The starting design is a 63-residue minibinder that lays the edge of its β-sheet against a strand of its target, a gamma-butyrobetaine hydroxylase-like N-terminal domain-containing protein. The structures and binding effects described here are all computed, not measured.

Target sequence: MLTPTKIHYHKKSRELELVFSDNQAFRLSAEYLRVHSPSAEVRGHGQQLPILQFGKKDVAIQNIEAAGNYALKITFDDGHDTGLYSWEYLYNIGKNQEELWQMYLSRLEKEGKTRDTSVIQIHQL

Starting binder: MTLQEKLVQRVKDAGELDTDFEIVDVRHRVVDDDANPGPNGKIAYLSIYYDDDSFQIFRLLLN

Backbone model:
Amino acid sequence: MLTPTKIHYHKKSRELELVFSDNQAFRLSAEYLRVHSPSAEVRGHGQQLPILQFGKKDVAIQNIEAAGNYALKITFDDGHDTGLYSWEYLYNIGKNQEELWQMYLSRLEKEGKTRDTSVIQIHQL
Amino acid sequence: MTLQEKLVQRVKDAGELDTDFEIVDVRHRVVDDDANPGPNGKIAYLSIYYDDDSFQIFRLLLN
């Protein structure tokens, strides 16, 4: 079973660095992790398509905790904290990052959504 | 030495700590290794927090 040997979150670049026991290394942006969250809220229930996540360009990771011996629980600064990223899932989305990212961008275009963070003008005090 | 201090020293001796930043907090958890259940099948997750808000997590087998 492939397990992580290095987990390092780089705050300035907003990237999670992972190295696995087979020496494969990945750098995954907080946005990439957020829009591919394996949570029920994103993945959907049953066989429905994943719920498209958009407007997450500026999201950051707030915290990471190990969940048992099998996953990371990642808390994002947009309040999303229900994703459990198993070692296998992290490896798969790391290894397939280029393909999954292009598929995500294509879906955004087809659904008329953007990566850009929504800015809502609120009266500030 | 506490277990946490031993774990920090272990990763320090392995050259795995980020020397560009200062450590501001250290935490750990011990969990069972599902592949090796029992008292000798323990894994420590050591979290190192740095002054730039970066952090590392190490997965360490306890023997």

The binder's third strand does the pairing: F55 and I57 make backbone hydrogen bonds to target Y9 and I7, respectively, and both side chains rest on target I64. Along the same strand, D53 meets target K11, Q56 lies against target H8, and R59 touches target T3 while hydrogen-bonding to target N69. Farther across the binder, R29, V31 and Y45 cover the target's A66 to N69 stretch, with Y45 also reaching target W87, and loop residue D18 leans on target H8.

Each mutant of the binder is compared with the baseline, the best design so far.

## Mutant 1: D52W and S54E

Were the binder to take on D52W and S54E, predicted binding would hardly change. Loop position 52 only grazes target K11 with either side chain. E54 goes further than serine, lying against target H10 and hydrogen-bonding to the target's K11 backbone, and binder E16 gains a salt bridge to target K6. The added contacts bring no clear benefit, so the baseline stays.

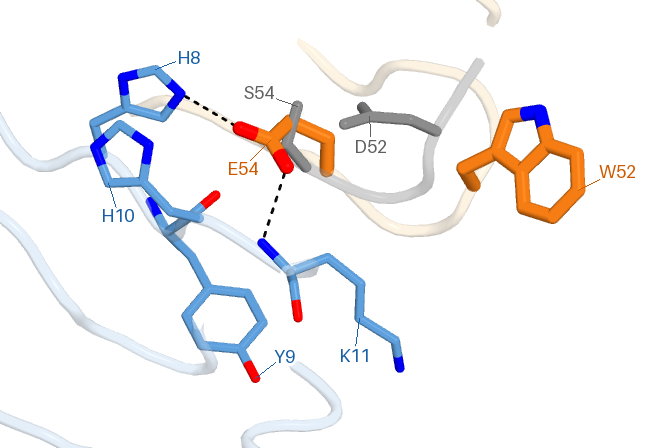
S54E and D52W near target H8, Y9, H10 and K11, with old side chains gray, new ones orange and target residues blue. Here and below, any dashes link polar atoms that lie close in one sampled model; the text goes by what most predictions agree on, which may be fewer bonds.

## Mutant 2: F55L and Q56F

Think of F55L with Q56F as a predicted downgrade. Leucine offers less surface than the ring that covers target Y9 and I64, while phenylalanine puts a rigid group beside target H8. Either could be responsible, and the mutant cannot be placed reliably on the target. Neither mutation is kept.

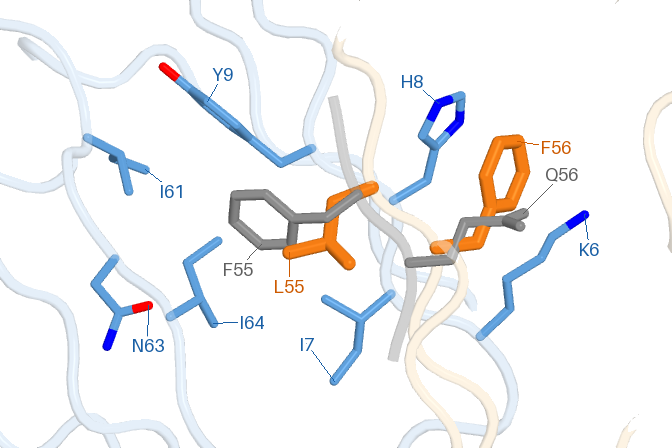
F55L and Q56F, with target residues including H8, Y9 and I64.

## Mutant 3: D18N and R59K

With D18N and R59K in place, the binder is expected to bind far worse, and both are dropped. In the baseline, D18 touches target H8 and R59 spans target T3 and N69. Lysine keeps the charge but lacks arginine's branched hydrogen-bonding head. That may matter, although the mutant's pose is uncertain and D18N could share the blame.

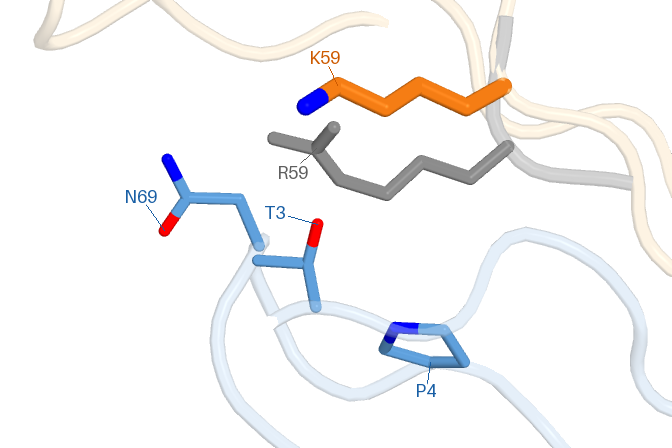
R59K beside target T3, P4 and N69.

## Mutant 4: R29M and Q56F

Together, R29M and Q56F decrease the binder's computed affinity, so the baseline stands. Methionine cannot reproduce arginine's hydrogen bond to the backbone of target A66, and no dependable pose shows how F56 would meet target H8. Q56F now appears in two weaker mutants, which makes it a suspect without isolating it.

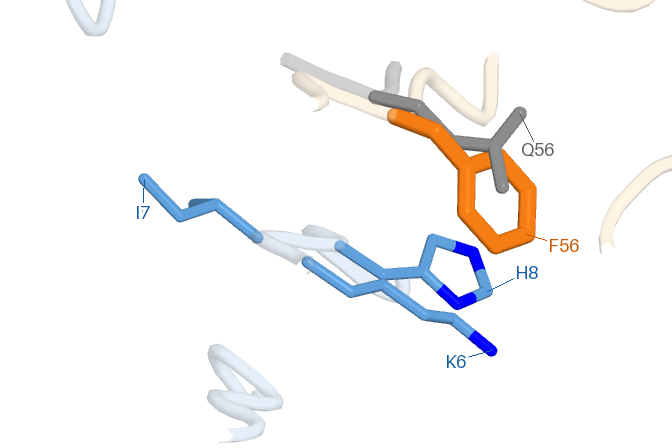
Q56F next to target K6, I7 and H8.

## Mutant 5: R59S

If the binder took on R59S, the modelled result would be a loss of binding. The complex is poorly defined, but serine is presumably too short to bridge target T3 and N69 as arginine does. This single mutation shows that position 59 matters in its own right, and arginine stays.

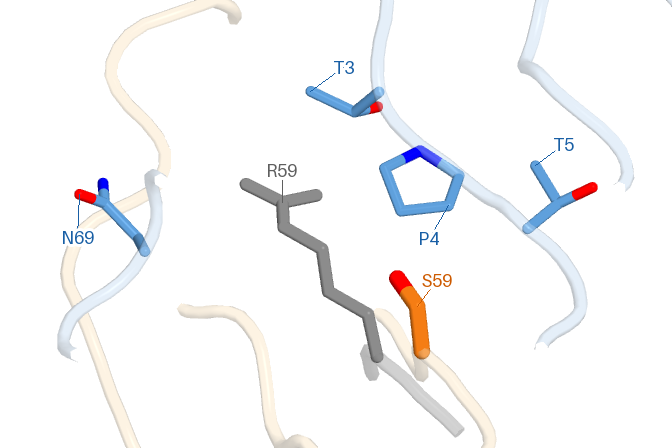
R59S with target T3, P4, T5 and N69.

## Mutant 6: D52N and I57P

D52N with I57P amounts to a large downgrade in predicted binding and is set aside. D52 merely brushes target K11, whereas I57 pairs with the backbone of target I7 and nestles against target I7 and I64. Proline has no amide hydrogen and fits poorly within a strand, making it the likelier cause, though there is no trustworthy pose to confirm this.

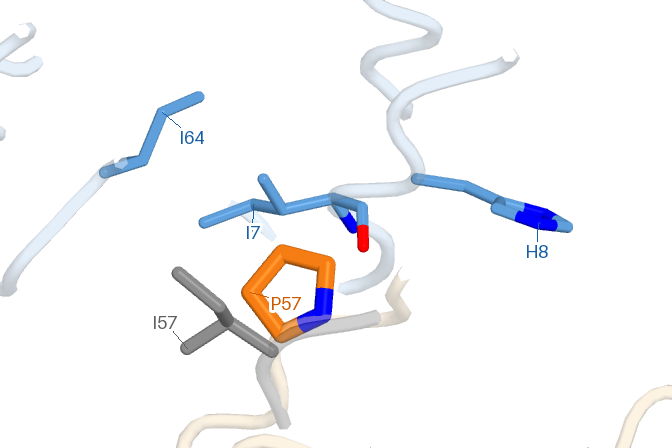
I57P laid onto the earlier design's pose, with target I7, H8 and I64.

## Mutant 7: I57R

Carrying I57R alone, the binder is predicted to bind far worse. Its placement is uncertain, but arginine can still form a strand's backbone hydrogen bonds, so the trouble probably lies in the side chain. A long, charged group is a poor substitute for isoleucine against the hydrophobic I7 and I64 of the target. Isoleucine stays.

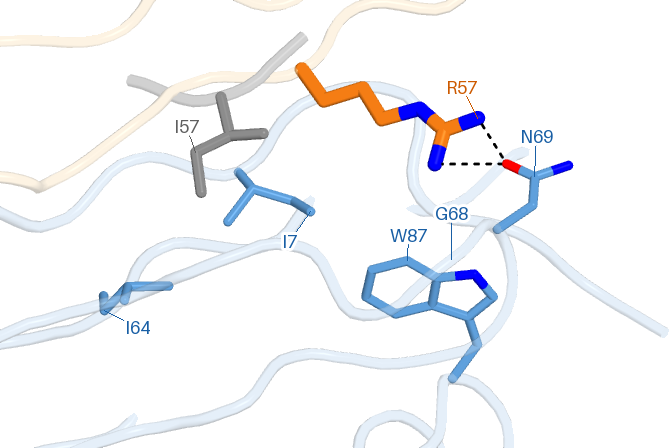
I57R among target I7, I64, G68, N69 and W87.

## Mutant 8: I43M

In the binder's second strand, I43M leaves computed affinity about the same. Both side chains only skim target N69, as suits a peripheral position. Binder R59 picks up a hydrogen bond to target T3 and contact with target P4, without evident benefit, and the mutation is not carried forward.

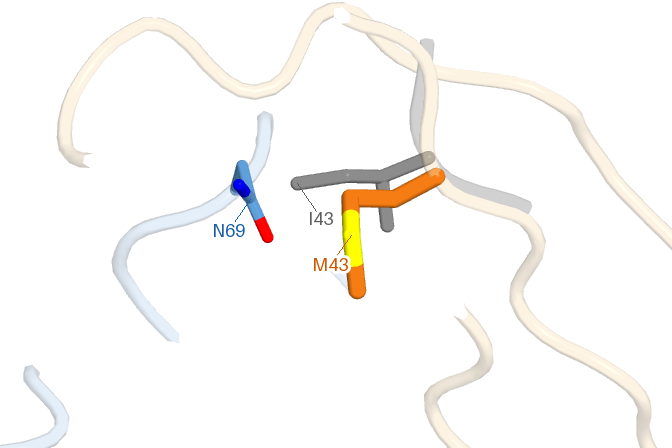
I43M beside target N69.

## Mutant 9: R59W

Were the binder to adopt R59W, we would expect weaker binding, so arginine is again retained. The mutant has no well-defined position on the target. Since both small serine and bulky tryptophan fall short, the site between target T3 and N69 seems to favor arginine's flexible reach and polar tip over size alone.

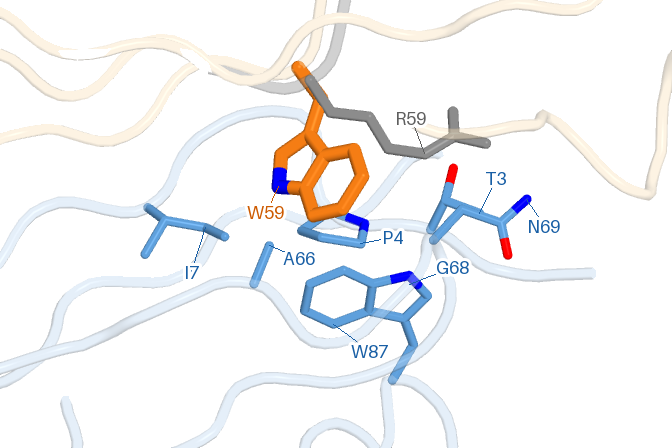
R59W, with target residues including T3, P4, N69 and W87.

## Mutant 10: R29N

Think of R29N as neutral for predicted binding. Arginine's hydrogen bond to the backbone of target A66 disappears, and asparagine finds no lasting contact in its place. That bond apparently contributes little, perhaps because water can satisfy the same groups. The baseline is unchanged.

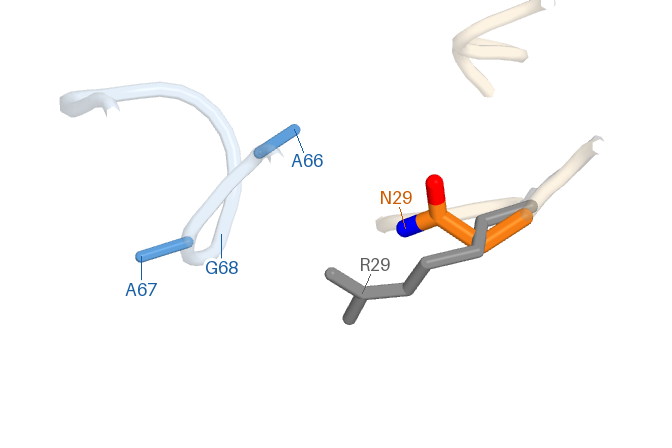
R29N near target A66, A67 and G68.

## Mutant 11: S54D

With S54D in place, the binder is modelled as binding about equally well. Where serine makes only glancing contact, aspartate hydrogen-bonds to target H8 and the target's K11 backbone and rests on target H10. Meanwhile, binder D18 loses its contact with target H8. As with the earlier glutamate, extra polar contacts here yield no net gain, and serine stays.

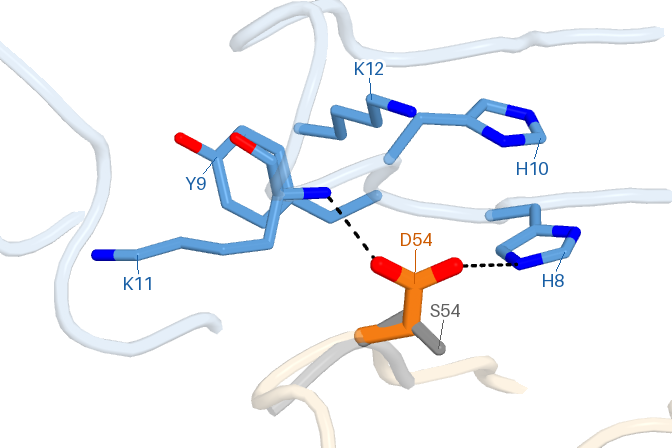
S54D alongside target H8 through K12.

## Mutant 12: R29F and I43L

The R29F and I43L pair lowers the binder's predicted affinity and is discarded. Phenylalanine cannot make the bond to target A66, but R29N gives that up harmlessly, and I43 scarcely reaches target N69. The old contacts therefore do not explain the loss, and the new pose is too uncertain to help.

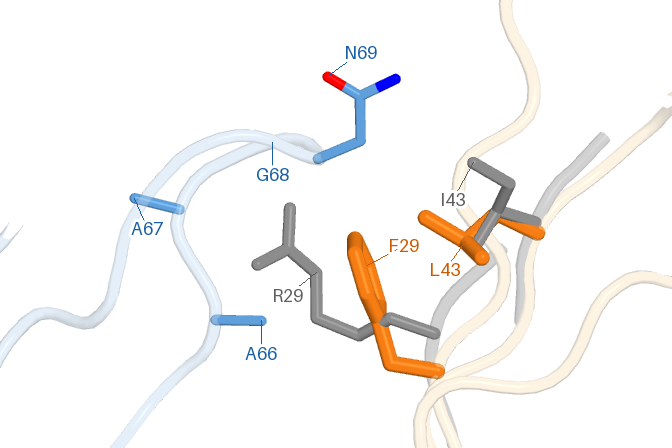
R29F and I43L with target A66, A67, G68 and N69.

## Mutant 13: D53G

Give the binder D53G, and the predicted result is a large improvement in binding. Aspartate lies against target K11, while glycine only brushes target Y9 and K11, so added contact is not the explanation. Glycine may let the backbone enter the pairing strand with less strain, or spare the cost of stripping water from a carboxylate. This mutant becomes the baseline.

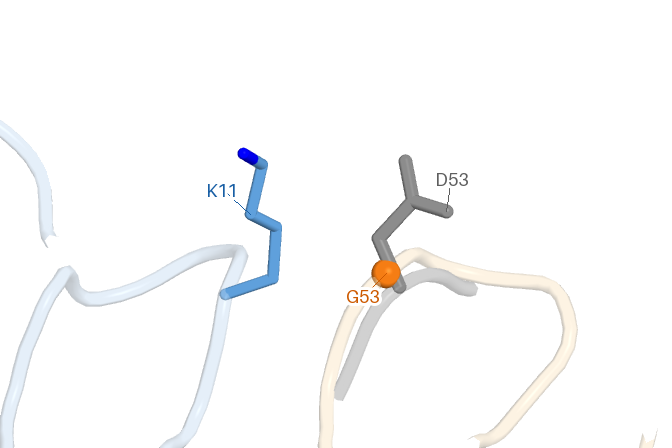
D53G beside target K11.

## Mutant 14: Q56M

Think of Q56M, added to D53G, as a large upgrade in computed binding. Glutamine rests on target H8 alone, whereas methionine lies across target K6 and H8. Its flexible, nonpolar chain plausibly suits the lysine's aliphatic stem and the histidine ring.

Binder E16 and F58 also engage target K6, and R59 gains a hydrogen bond to target T3, while D18 and Y45 lose their packing against target H8 and N69, respectively. Q56M joins the baseline.

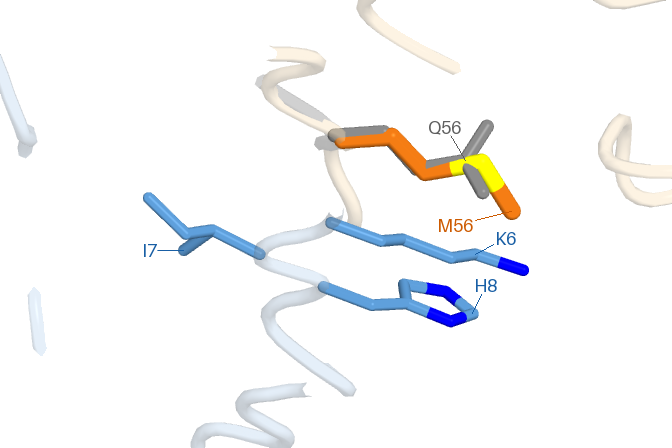
Q56M with target K6, I7 and H8.

## Mutant 15: V31I and M56Q

With V31I and the reversion M56Q, the binder is expected to bind worse. In this baseline V31 touches target N69, and isoleucine extends that contact to target G68. Glutamine hydrogen-bonds to target H8 but lets go of target K6, which also loses its backbone hydrogen bond with binder E16 and its packing with binder F58. Given the previous mutant, the reversion is the likely cause. The pair is not adopted.

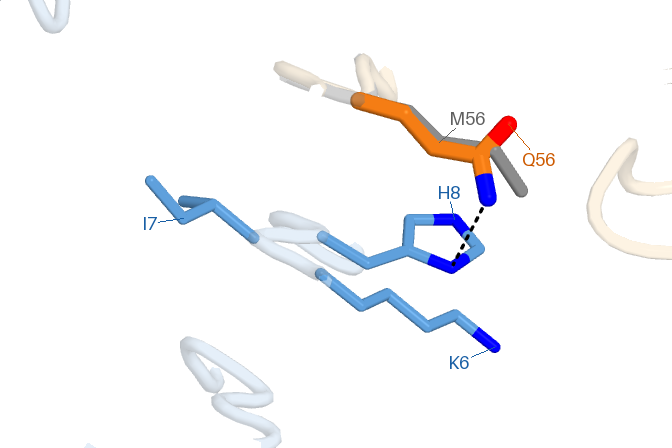
M56Q next to target K6, I7 and H8.

## Mutant 16: I57Y

Within the binder, I57Y sharply decreases modelled affinity. Tyrosine preserves the backbone pairing with target I7 but leaves target I64 for target A66, hydrogen-bonding to its backbone. Among other shifts, binder Y45 comes away from target W87. The new bond apparently cannot compensate for losing isoleucine's compact hydrophobic fit, so the baseline holds.

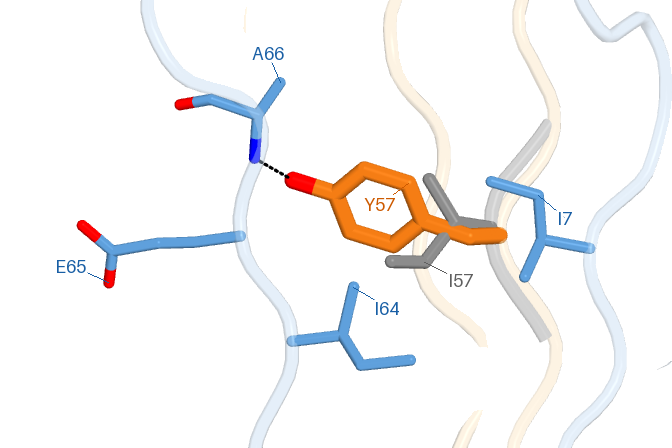
I57Y among target I7, I64, E65 and A66.

## Mutant 17: V31I and A35G

Were the binder to take on V31I and A35G, this time keeping M56, predicted binding would improve. I31 again covers target G68 as well as N69, and G35 grazes both where alanine had no stable contact. Binder D33 gains a backbone hydrogen bond to target N69, Y45 moves its hydrogen bond from target N69 to the target's G68 backbone, and R59 loses contact with target P4.

A larger side chain and a more pliable loop may help the binder settle here, but their contributions cannot be separated. Both mutations are kept.

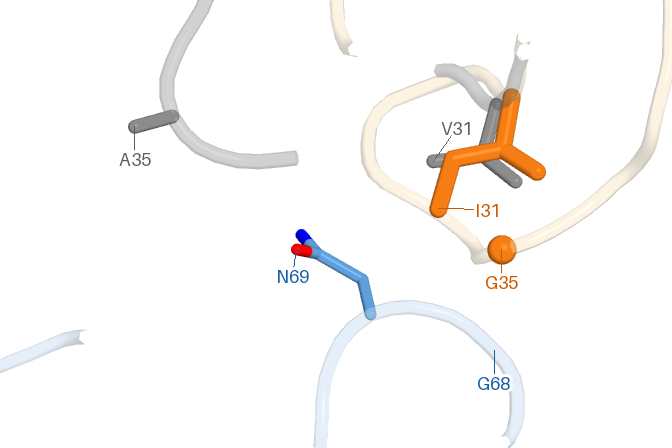
V31I and A35G near target G68 and N69.

## What the target favors

The best design carries V31I, A35G, D53G and Q56M, and is predicted to bind far better than the start, with a confidently modelled interface.

Final binder: MTLQEKLVQRVKDAGELDTDFEIVDVRHRVIDDDGNPGPNGKIAYLSIYYDDGSFMIFRLLLN

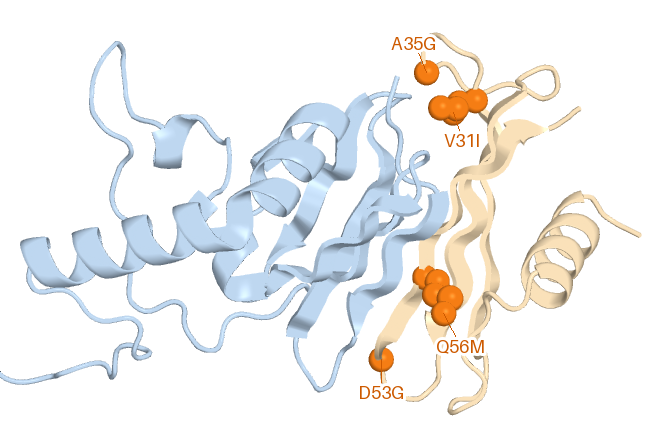
The whole final complex, with the target pale blue, the binder pale orange and side chains that differ from the start as orange spheres.

The predictions favor a binder strand whose residues 55, 57 and 59 pair with the backbone of target Y9, I7 and T5. Position 57 does best with compact, hydrophobic isoleucine against target I7 and I64, and position 59 with arginine spanning target T3 and N69. Phenylalanine at 55 is worth retaining, though its only replacement comes in a pair. The large predicted gains come from glycine at 53 and from methionine at 56, lying across target K6 and H8. Isoleucine at 31 with glycine at 35 adds a further gain beside target G68 and N69.

The predictions argue against arginine or tyrosine at 57 and serine or tryptophan at 59. Paired mutations also cast doubt on proline at 57, lysine at 59 and phenylalanine at 56. Extra polar contacts from position 54 bring little, and the hydrogen bond from 29 appears dispensable, so side-chain fit along the paired strand is a better guide than the number of contacts.